Client: The target is signal peptidase I from *Anaplasma phagocytophilum*, possibly a single domain of it, and the binder is a 68-residue minibinder. Here are the sequences.
Target: MTLKGRVLYTPPKAGDVVVFRLPSDPSTSYIKRVIGLPGDSVQIKNGHLYINGKEMHYEVVGDFMDGDRAVRRYVETLYNGKSYEILDERENSSLDNTPVYKVPPGHIFVLGDNRDDSRDSRFVTEVGNIPIDNIIGKALIVVLSFQGSDGWFPFKIRADRILHKVR
Starting binder: MSDEILEVKPEPMPDGKRWLFIAKDKNGDKHVLIVEVAKDYAKNPEELKNIRLFIDENSGFLRRIELP

Predicted structure:
């Protein structure tokens, strides 16, 4: 399905989670977080995001195990105050240190929140910058886990929760 | 890489702007996604059938969505 000529109800903002058709393979759609807007410069140094030369804020909030590997959990806070949880594996990779990416007009730069295991705009040939026209929609709420085994578990739509798990 | 693939049948929300995606994984846990879609994208649920969600089994992150 092609979305050429479609218009989002609101423009993408830094920190939005978007669903978009992959430019290199439009039969595939990804869901990633908007990090760079048109005209931005984006770089990652030692796992920390820099937008237009400014380092974003990080708070370590815990760890969990991915098999035998410890994965650190951070709250990343953007320059506009948007906060969300990211994962960063202890093992260093080329994804923790990048060149500066310049976001062209009409495009966005996206990252996955599982930073060391995400095929996102850092893979310039495979993904690269995403044309805004490729955006299918914005994800408002993502509740990844919720157990309602015996009683009805009431849930409410919360626009501020993207990767919340409900047990 | 260990992804669980969830088949979903999306439902339009009453406001005509949003789509509700609900999937249940093999452990019985529910995954809920609400997407504000582009104007005039898919007016019928049938246009969105065969949607798949790819969930990283260890982290619980939604990695990608496969659309028709």
């Amino acid at each position: 399905m092609t979305l050429k000529g479609r218009v989002l109800y609101t423009p993408p903002k830094a920190g939005d989670v978007v669903v978009f058709r992959l430019p290199s393979d439009p039969s595939t759609s990804y869901i990633k977080r908007v990090i760079g807007l048109p005209g931005d410069s984006v770089q990652i140094k030692n796992g920390h995001l820099y937008i237009n030369g400014k380092e974003m804020h990080y708070e370590v909030v815990g760890d969990f195990m991915d098999g035998d590997r410890a994965v650190r959990r951070y709250v990343e806070t953007l320059y506009n105050g948007k906060s969300y949880e990211i994962l960063d594996e202890r093992e260093n990779s080329s994804l923790d240190n990048t060149p500066v990416y310049k976001v062209p007009p009409g495009h966005i730069f996206v990252l996955g929140d599982n930073r060391d295991d995400s095929r996102d705009s850092r893979f310039v040939t495979e993904v690269g910058n995403i044309p805004i026209d490729n955006i299918i929609g914005k994800a408002l709420i993502v509740v990844l886990s919720f157990q309602g085994s015996d009683g009805w578990f009431p849930f409410k739509i919360r626009a501020d929760r993207i990767l919340h798990k409900v047990r | 890489m260990s992804d669980e693939i969830l088949e979903v049948k999306p439902e339009p929300m009453p406001d005509g702007k949003r789509w509700l995606f609900i999937a249940k994984d093999k452990n019985g846990d529910k995954h809920v996604l609400i997407v504000e879609v582009a104007k005039d994208y898919a007016k019928n649920p049938e246009e969105l059938k065969n949607i798949r969600l790819f969930i990283d089994e260890n982290s619980g992150f939604l990695r990608r969505i496969e659309l028709p």
What does the site look like, and how far can the answers be trusted?

Consultant: Signal peptidase I cuts signal peptides from exported proteins. The site centers on a target strand running from I136 to V143, largely aliphatic, which leads into a loop from L144 to G148. Beside it lie a short stretch from G5 to Y9, a second strand around S29 to K32, the basic residue R21, and a loop carrying the acids D113, D116 and D117. Structures and binding effects here are all computed, never measured. The starting binder is the first baseline, and the model does not settle on a way for it to dock.

Client: The first mutant is E36A/L67A. Binder E36 is in strand 4 and L67 is in the C-terminal loop. What happens when both become alanine?

Consultant: The pair is predicted to be deleterious, so the starting binder remains the baseline. Neither protein has a dependable docked structure, so no contact can be compared. Alanine does remove a charge at 36 and much of an aliphatic side chain at 67, but which loss matters, if either, stays open.

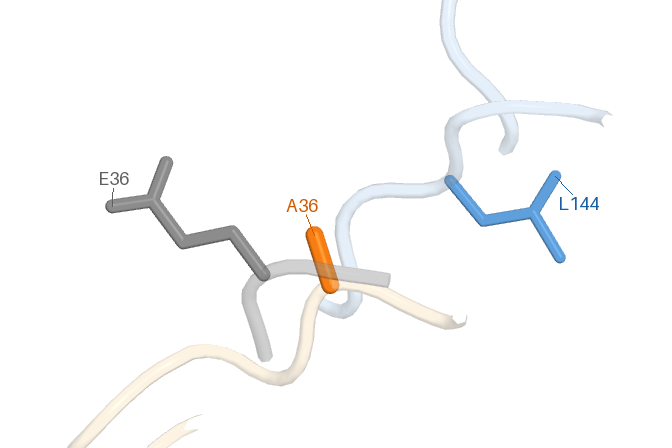
Close-up of E36A, with the old side chain in gray, the new one in orange and target residue L144 in blue. Throughout, dashed lines are the polar contacts of just the one model drawn; the text goes by what most predictions agree on, which may be fewer bonds.

Client: Next is K17R/L62M, again from the starting binder. Both residues sit in loops, and both changes are conservative. What is the effect?

Consultant: Predicted affinity is much higher, and K17R/L62M becomes the baseline. A defined interface now appears, in which binder R17 lies against target Y9 and M62 just reaches V143. Arginine's flat, charged group is well suited to an aromatic ring, which may help at 17. With no earlier pose to compare and two substitutions made together, neither can be given the credit.

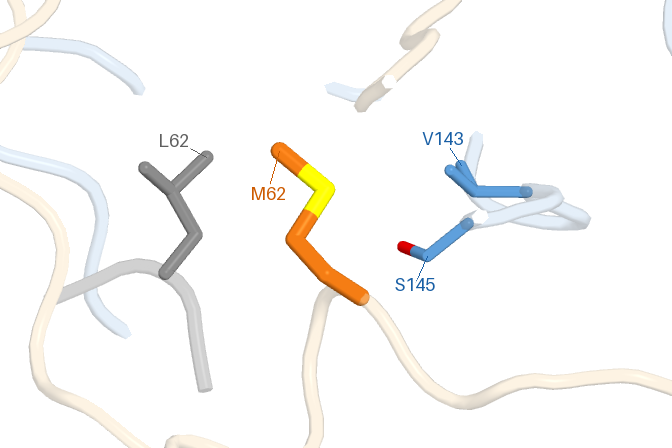
Close-up of L62M, with target residues V143 and S145.

Client: Now a single substitution, K39N, in helix 1. Binder K39 pairs with target V7 through the backbone and rests its side chain on V7 and Y9. Can asparagine take over?

Consultant: K39N scores below the baseline, which is retained. The backbone hydrogen bond to V7 survives, and N39 gains a hydrogen bond to Y9, but the packing on V7 and Y9 goes. A likely reason is that asparagine is too short to cover those residues as lysine does. The binder also shifts: R52 and L53 lose contacts with S29 and Y30, and D56 ends up near D117, acid facing acid.

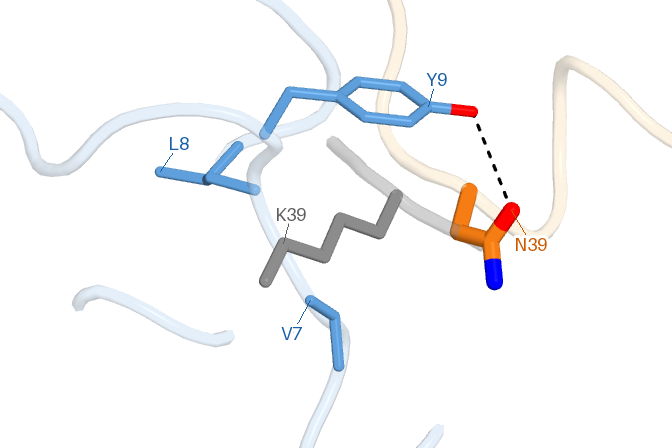
Close-up of K39N, with target residues V7, L8 and Y9.

Client: The next mutant is V32M/V37Y/E47T/D56Y. V32 and V37 are in strand 4, the other two in loops. What do they do in the baseline, and what becomes of them?

Consultant: This combination is predicted to be strongly deleterious, and the baseline stands. Before the change, V32 packs on target F155, V37 lightly touches Y9, I136 and G137, and E47 grazes T2, L3, R6 and R21. D56 does the most, with a salt bridge to K32 and a hydrogen bond to S118. Afterwards the model finds no reliable pose. Tyrosine at 56 cannot replace the negative charge that pairs with K32, which may contribute, but four simultaneous changes hide the individual effects.

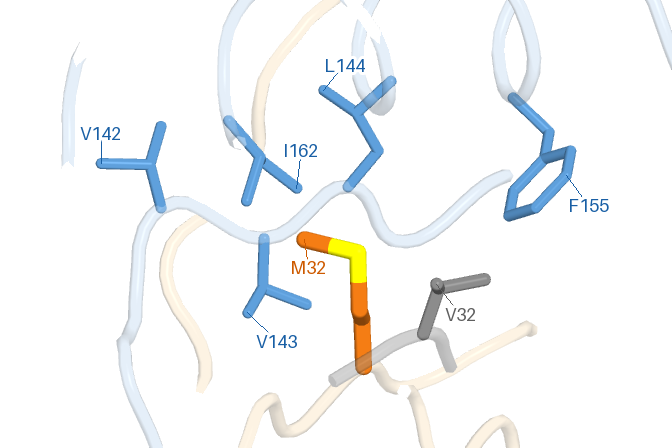
Close-up of V32M, with target residues V142, V143, L144, F155 and I162.

Client: Consider Y41R/E57R. Binder Y41, in helix 1, packs on target R6 and I136 and hydrogen-bonds to R21. E57, in a loop, only brushes N114. What do two arginines do?

Consultant: The modelled interaction gets weaker, so the baseline does not change. R41 still packs on I136, but it now sits close to R6 and R21. Repulsion among these positive charges is a plausible cause. R57 has no lasting contact. The pose moves too: R63 gains a salt bridge with D117 and R64 packs on Y30, while R52 and L53 lose their hold on S29 and Y30.

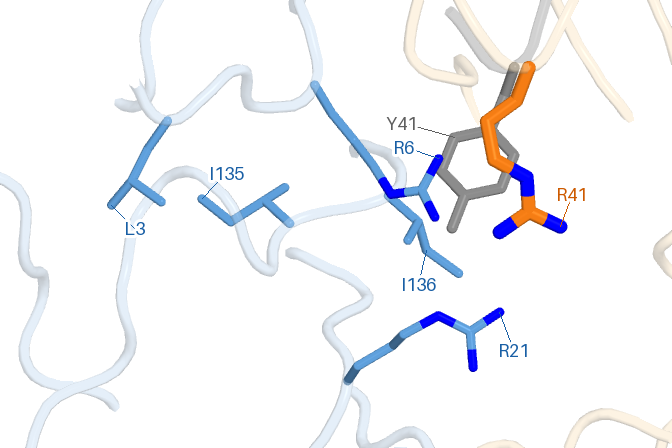
Close-up of Y41R, with target residues L3, R6, R21, I135 and I136.

Client: K39E/D40Y returns to helix 1. K39 is the residue over V7 and Y9, and its neighbor D40 packs on R6. What happens with a reversed charge at 39 and an aromatic at 40?

Consultant: It is predicted to be beneficial, and K39E/D40Y joins the baseline. E39 keeps the backbone bond to V7 and the packing on Y9, though not the packing on V7. Y40 rests on R6, as D40 did. Elsewhere, F61 loses its contact with target R33. These contacts change too little to explain the gain, and the two substitutions are not separated.

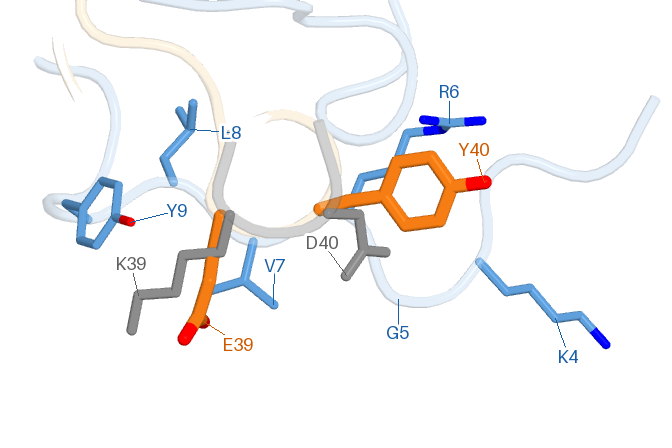
Close-up of K39E and D40Y, with target residues K4 to Y9.

Client: Now F61E alone, in the loop after strand 5. Binder F61 packs on target V17, I31 and D113. What does glutamate do there?

Consultant: F61E scores above the baseline and is carried forward. The contacts would not suggest it: E61 holds no lasting contact with the target, and F54 also loses its packing on T28. The phenylalanine's contacts are evidently not essential to the prediction, but nothing visible at the interface accounts for the improvement.

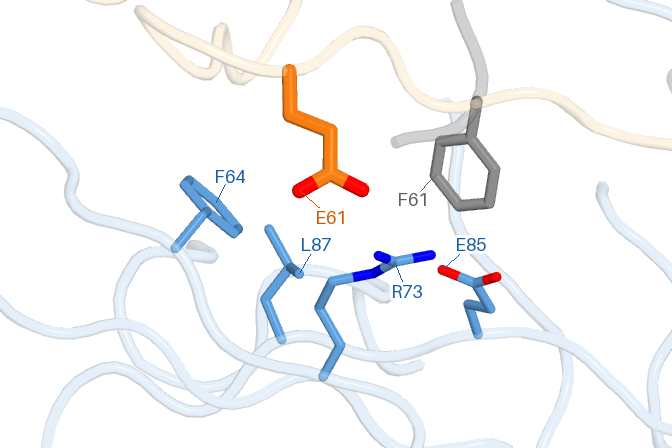
Close-up of F61E, with target residues F64, R73, E85 and L87.

Client: R63V is next, in the same loop. Binder R63 packs on target E85 and L87. Can valine stand in for it?

Consultant: Predicted affinity is lower, and R63 stays in the baseline. V63 leaves E85 and L87 and makes only slight contact with V142. Valine is shorter and uncharged, so the lost contact may contribute. The whole pose shifts as well, which leaves the cause uncertain.

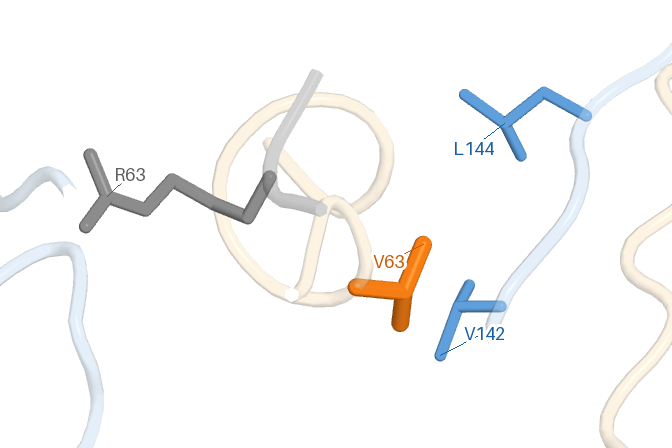
Close-up of R63V, with target residues V142 and L144.

Client: What if R63V is paired with S59T? S59 is a loop residue with no steady contact of its own.

Consultant: S59T/R63V is predicted to be neutral, so the baseline is kept. T59 does not contact the target either, and V63 again gives up E85 and L87, this time for light touches on V143, L163 and H164. In the shifted pose, E57 packs on N114 and hydrogen-bonds to its backbone. That may offset the loss at 63, but the inference is tentative.

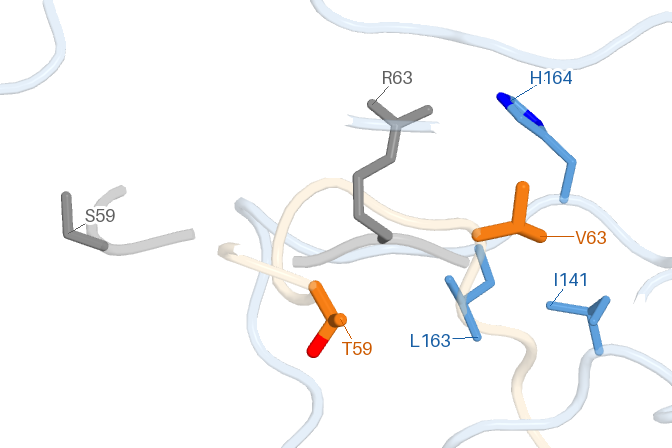
Close-up of S59T and R63V, with target residues I141, L163 and H164.

Client: G28Q puts a long polar side chain near the start of strand 4, where G28 lightly touches target Q147. Does the extra length matter?

Consultant: Hardly: predicted affinity is about the same, and G28 remains in the baseline. Q28 merely exchanges its slight contact with Q147 for one with G148. A shift in the pose gives E57 a salt bridge with K32 and a hydrogen bond to the backbone of D113, yet the prediction does not rise. New contacts at the edge need not mean a better binder.

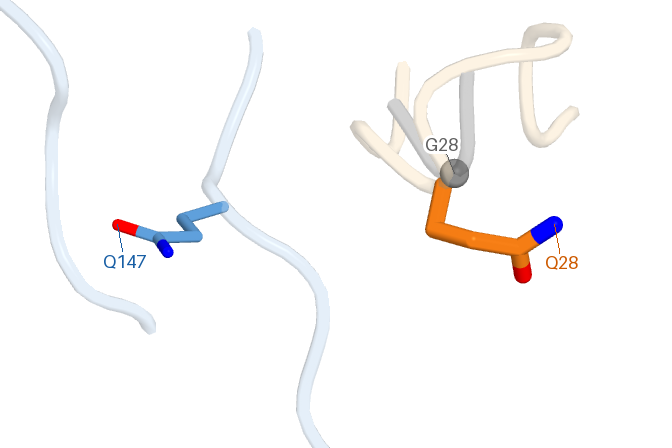
Close-up of G28Q, with target residue Q147.

Client: The F21I/R63K mutant keeps a hydrophobic residue at 21 and a positive charge at 63. In the baseline, F21 in strand 3 packs on target I136, and R63 on E85 and L87. Are these close relatives good enough?

Consultant: The modelled interaction gets much weaker, and both original residues are retained. I21 and K63 each lose their steady contacts. Isoleucine lacks the broad aromatic ring that F21 lays on I136, a likely part of the cost, though the pairing prevents a firm assignment. New packing by I22 on F155 and F54 on T28 does not make up for it.

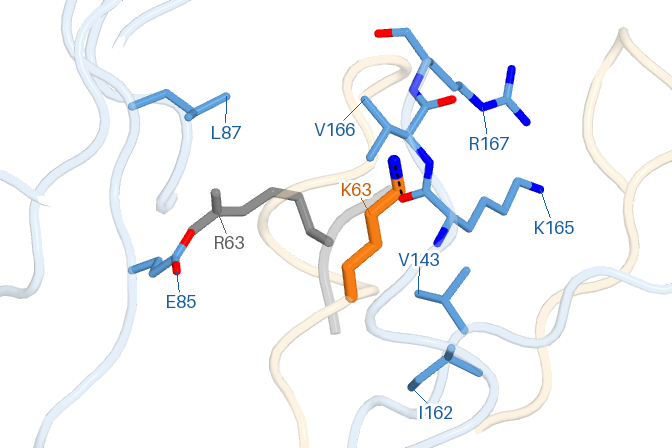
Close-up of R63K, with target residues E85, L87, V143, I162, K165, V166 and R167.

Client: D29H/P68Q changes a strand 4 residue that grazes target S145, F146 and Q147, and the last residue of the chain, which has no steady contact. What follows?

Consultant: A large drop follows in predicted affinity, and the baseline holds. The contacts at the two sites barely explain it, since H29 still touches S145 and Q147 and Q68 is as free as P68 was. The larger differences lie elsewhere. As the pose shifts, F21 leaves I136, E47 loses its backbone hydrogen bond to R21, and R52 loses its hydrogen bond to T28. New contacts from R64 to Y30 and from I65 to V19 and S29 accompany the drop.

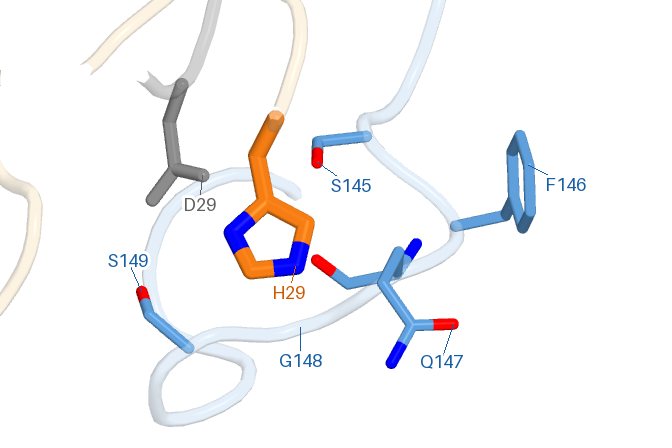
Close-up of D29H, with target residues S145 to S149.

Client: The next one is broader: R18L/H31F/E47R/I51V. R18 packs on target L140, H31 on L144, E47 bonds to R21 through its backbone, and I51 lightly touches S29 and I136. How does it fare?

Consultant: It scores far below the baseline, which is unchanged. L18 only skims L140, F31 moves from L144 to K165, and R47 and V51 have no lasting contact. F21 also loses I136, and R52 loses T28 and S29. Replacing an acid with arginine near target R21 is unfavorable on charge grounds and may contribute, but the four effects cannot be separated.

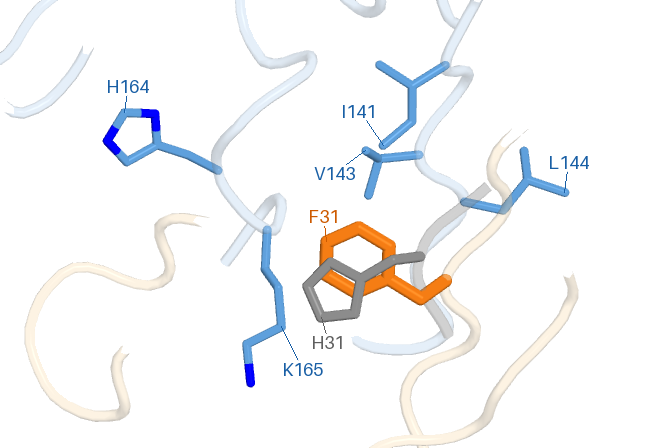
Close-up of H31F, with target residues I141, V143, L144, H164 and K165.

Client: A38L/Y41A revisits position 41. A38 makes a backbone hydrogen bond with target I136, and Y41 packs on R6 and I136 while hydrogen-bonding to R6 and R21. What if one side chain grows and the other shrinks?

Consultant: This is predicted to be strongly deleterious, so A38 and Y41 both stay. The model no longer arrives at a trustworthy pose. Alanine at 41 can supply neither the aromatic packing nor the side-chain hydrogen bonds, a reasonable partial explanation. The share due to A38L is unknown.

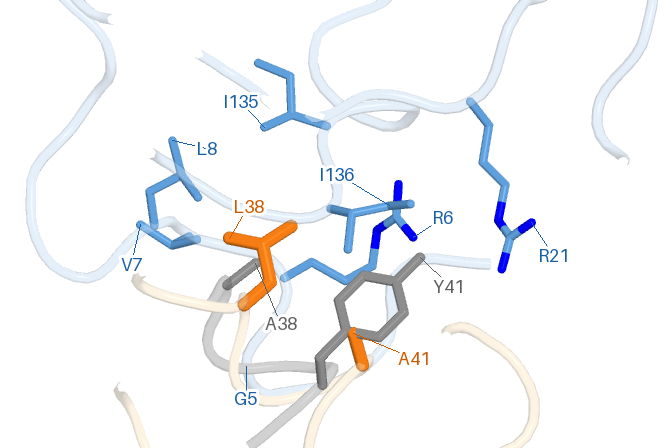
Close-up of A38L and Y41A, with target residues G5 to L8, R21, I135 and I136.

Client: K30I/I34L/N58R/E66I comes next. K30 and I34 are in strand 4, both paired with the target through the backbone. N58 and E66 are loop residues with only slight contacts, to L87 and N114 and to R158. What do the four do together?

Consultant: Together they are predicted to be beneficial, and all four enter the baseline. I30 still pairs through its backbone, now with F146 instead of S145. L34 keeps its backbone bonds to L140 and I141 and packs on both, having given up I162. I66 lightly touches I31. The clearest new contact is R58, which forms a salt bridge with D117, although it also lies near the like-charged R69. Opposite charges at 58 and 117 may help, but the pose shifts, D3 gains a salt bridge with R119, and the gain belongs to the set.

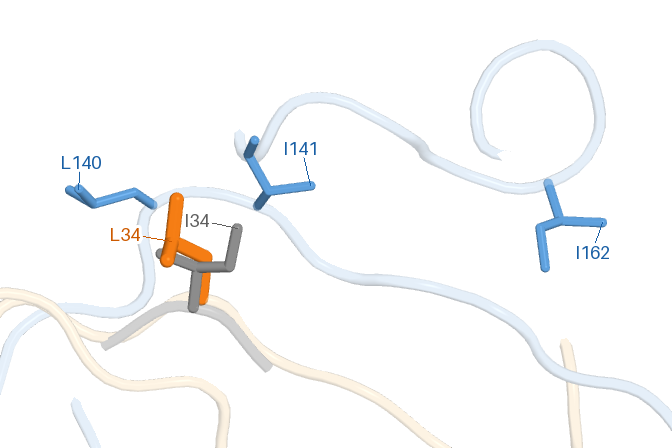
Close-up of I34L, with target residues L140, I141 and I162.

Client: Last is D29N/V32I in strand 4. D29 grazes F146 and Q147, while V32 pairs with V143 through the backbone and packs on it. Do these small changes register?

Consultant: They are predicted to be neutral, and the baseline is left as it is. N29 touches the same two residues, and I32 keeps both the backbone bond and the packing on V143. Unchanged contacts fit an unchanged prediction.

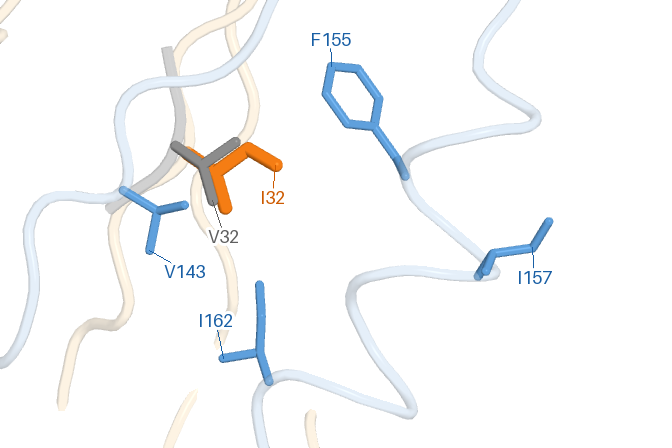
Close-up of V32I, with target residues V143, F155, I157 and I162.

Client: Which design stands at the end?

Consultant: The K30I/I34L/N58R/E66I mutant, which also carries K17R, L62M, K39E, D40Y and F61E. It is predicted to bind far better than the starting binder, with a confidently modelled interface.
Final binder: MSDEILEVKPEPMPDGRRWLFIAKDKNGDIHVLLVEVAEYYAKNPEELKNIRLFIDERSGEMRRIILP

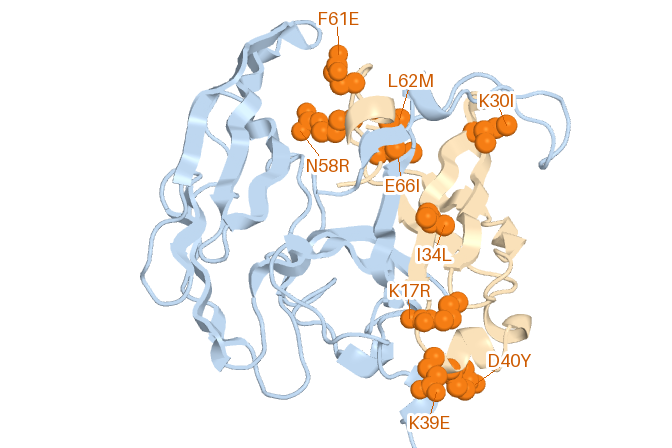
The whole final complex, with the target in pale blue, the binder in pale orange and the side chains that differ from the start as orange spheres.

Client: What, then, does this target want from a binder?

Consultant: The predictions favor a strand laid along target residues I136 to F146. Binder strand 4 does this through backbone hydrogen bonds, with aliphatic side chains at V32, L33 and L34 facing L140 to V143. Valine and isoleucine look interchangeable at 32. Next to it, F21 covers I136, and an aromatic seems preferable there, though isoleucine was tried only alongside R63K.

At the G5 to Y9 edge, position 39 favors a side chain long enough to pack on Y9: asparagine alone is worse, while glutamate is accepted together with D40Y. R17 also packs on Y9. Tyrosine at 41 looks valuable beside I136 and R21. Both arginine and alanine do worse there, each in a double mutant.

On the other flank, R52, L53 and F54 hold the S27 to I31 stretch, and charge matters around them. An acid at 56 suits K32, and arginine at 58 suits D117. Position 61 does not need an aromatic, since glutamate alone improves the prediction. Arginine is the cautious choice at 63, where valine is worse alone but neutral with S59T.

What to avoid is extra positive charge beside R6 and R21, acids pushed toward D117, and short side chains where packing on Y9 or I136 is needed. A new contact at the edge is weak evidence of improvement, especially if the pose has shifted to make it.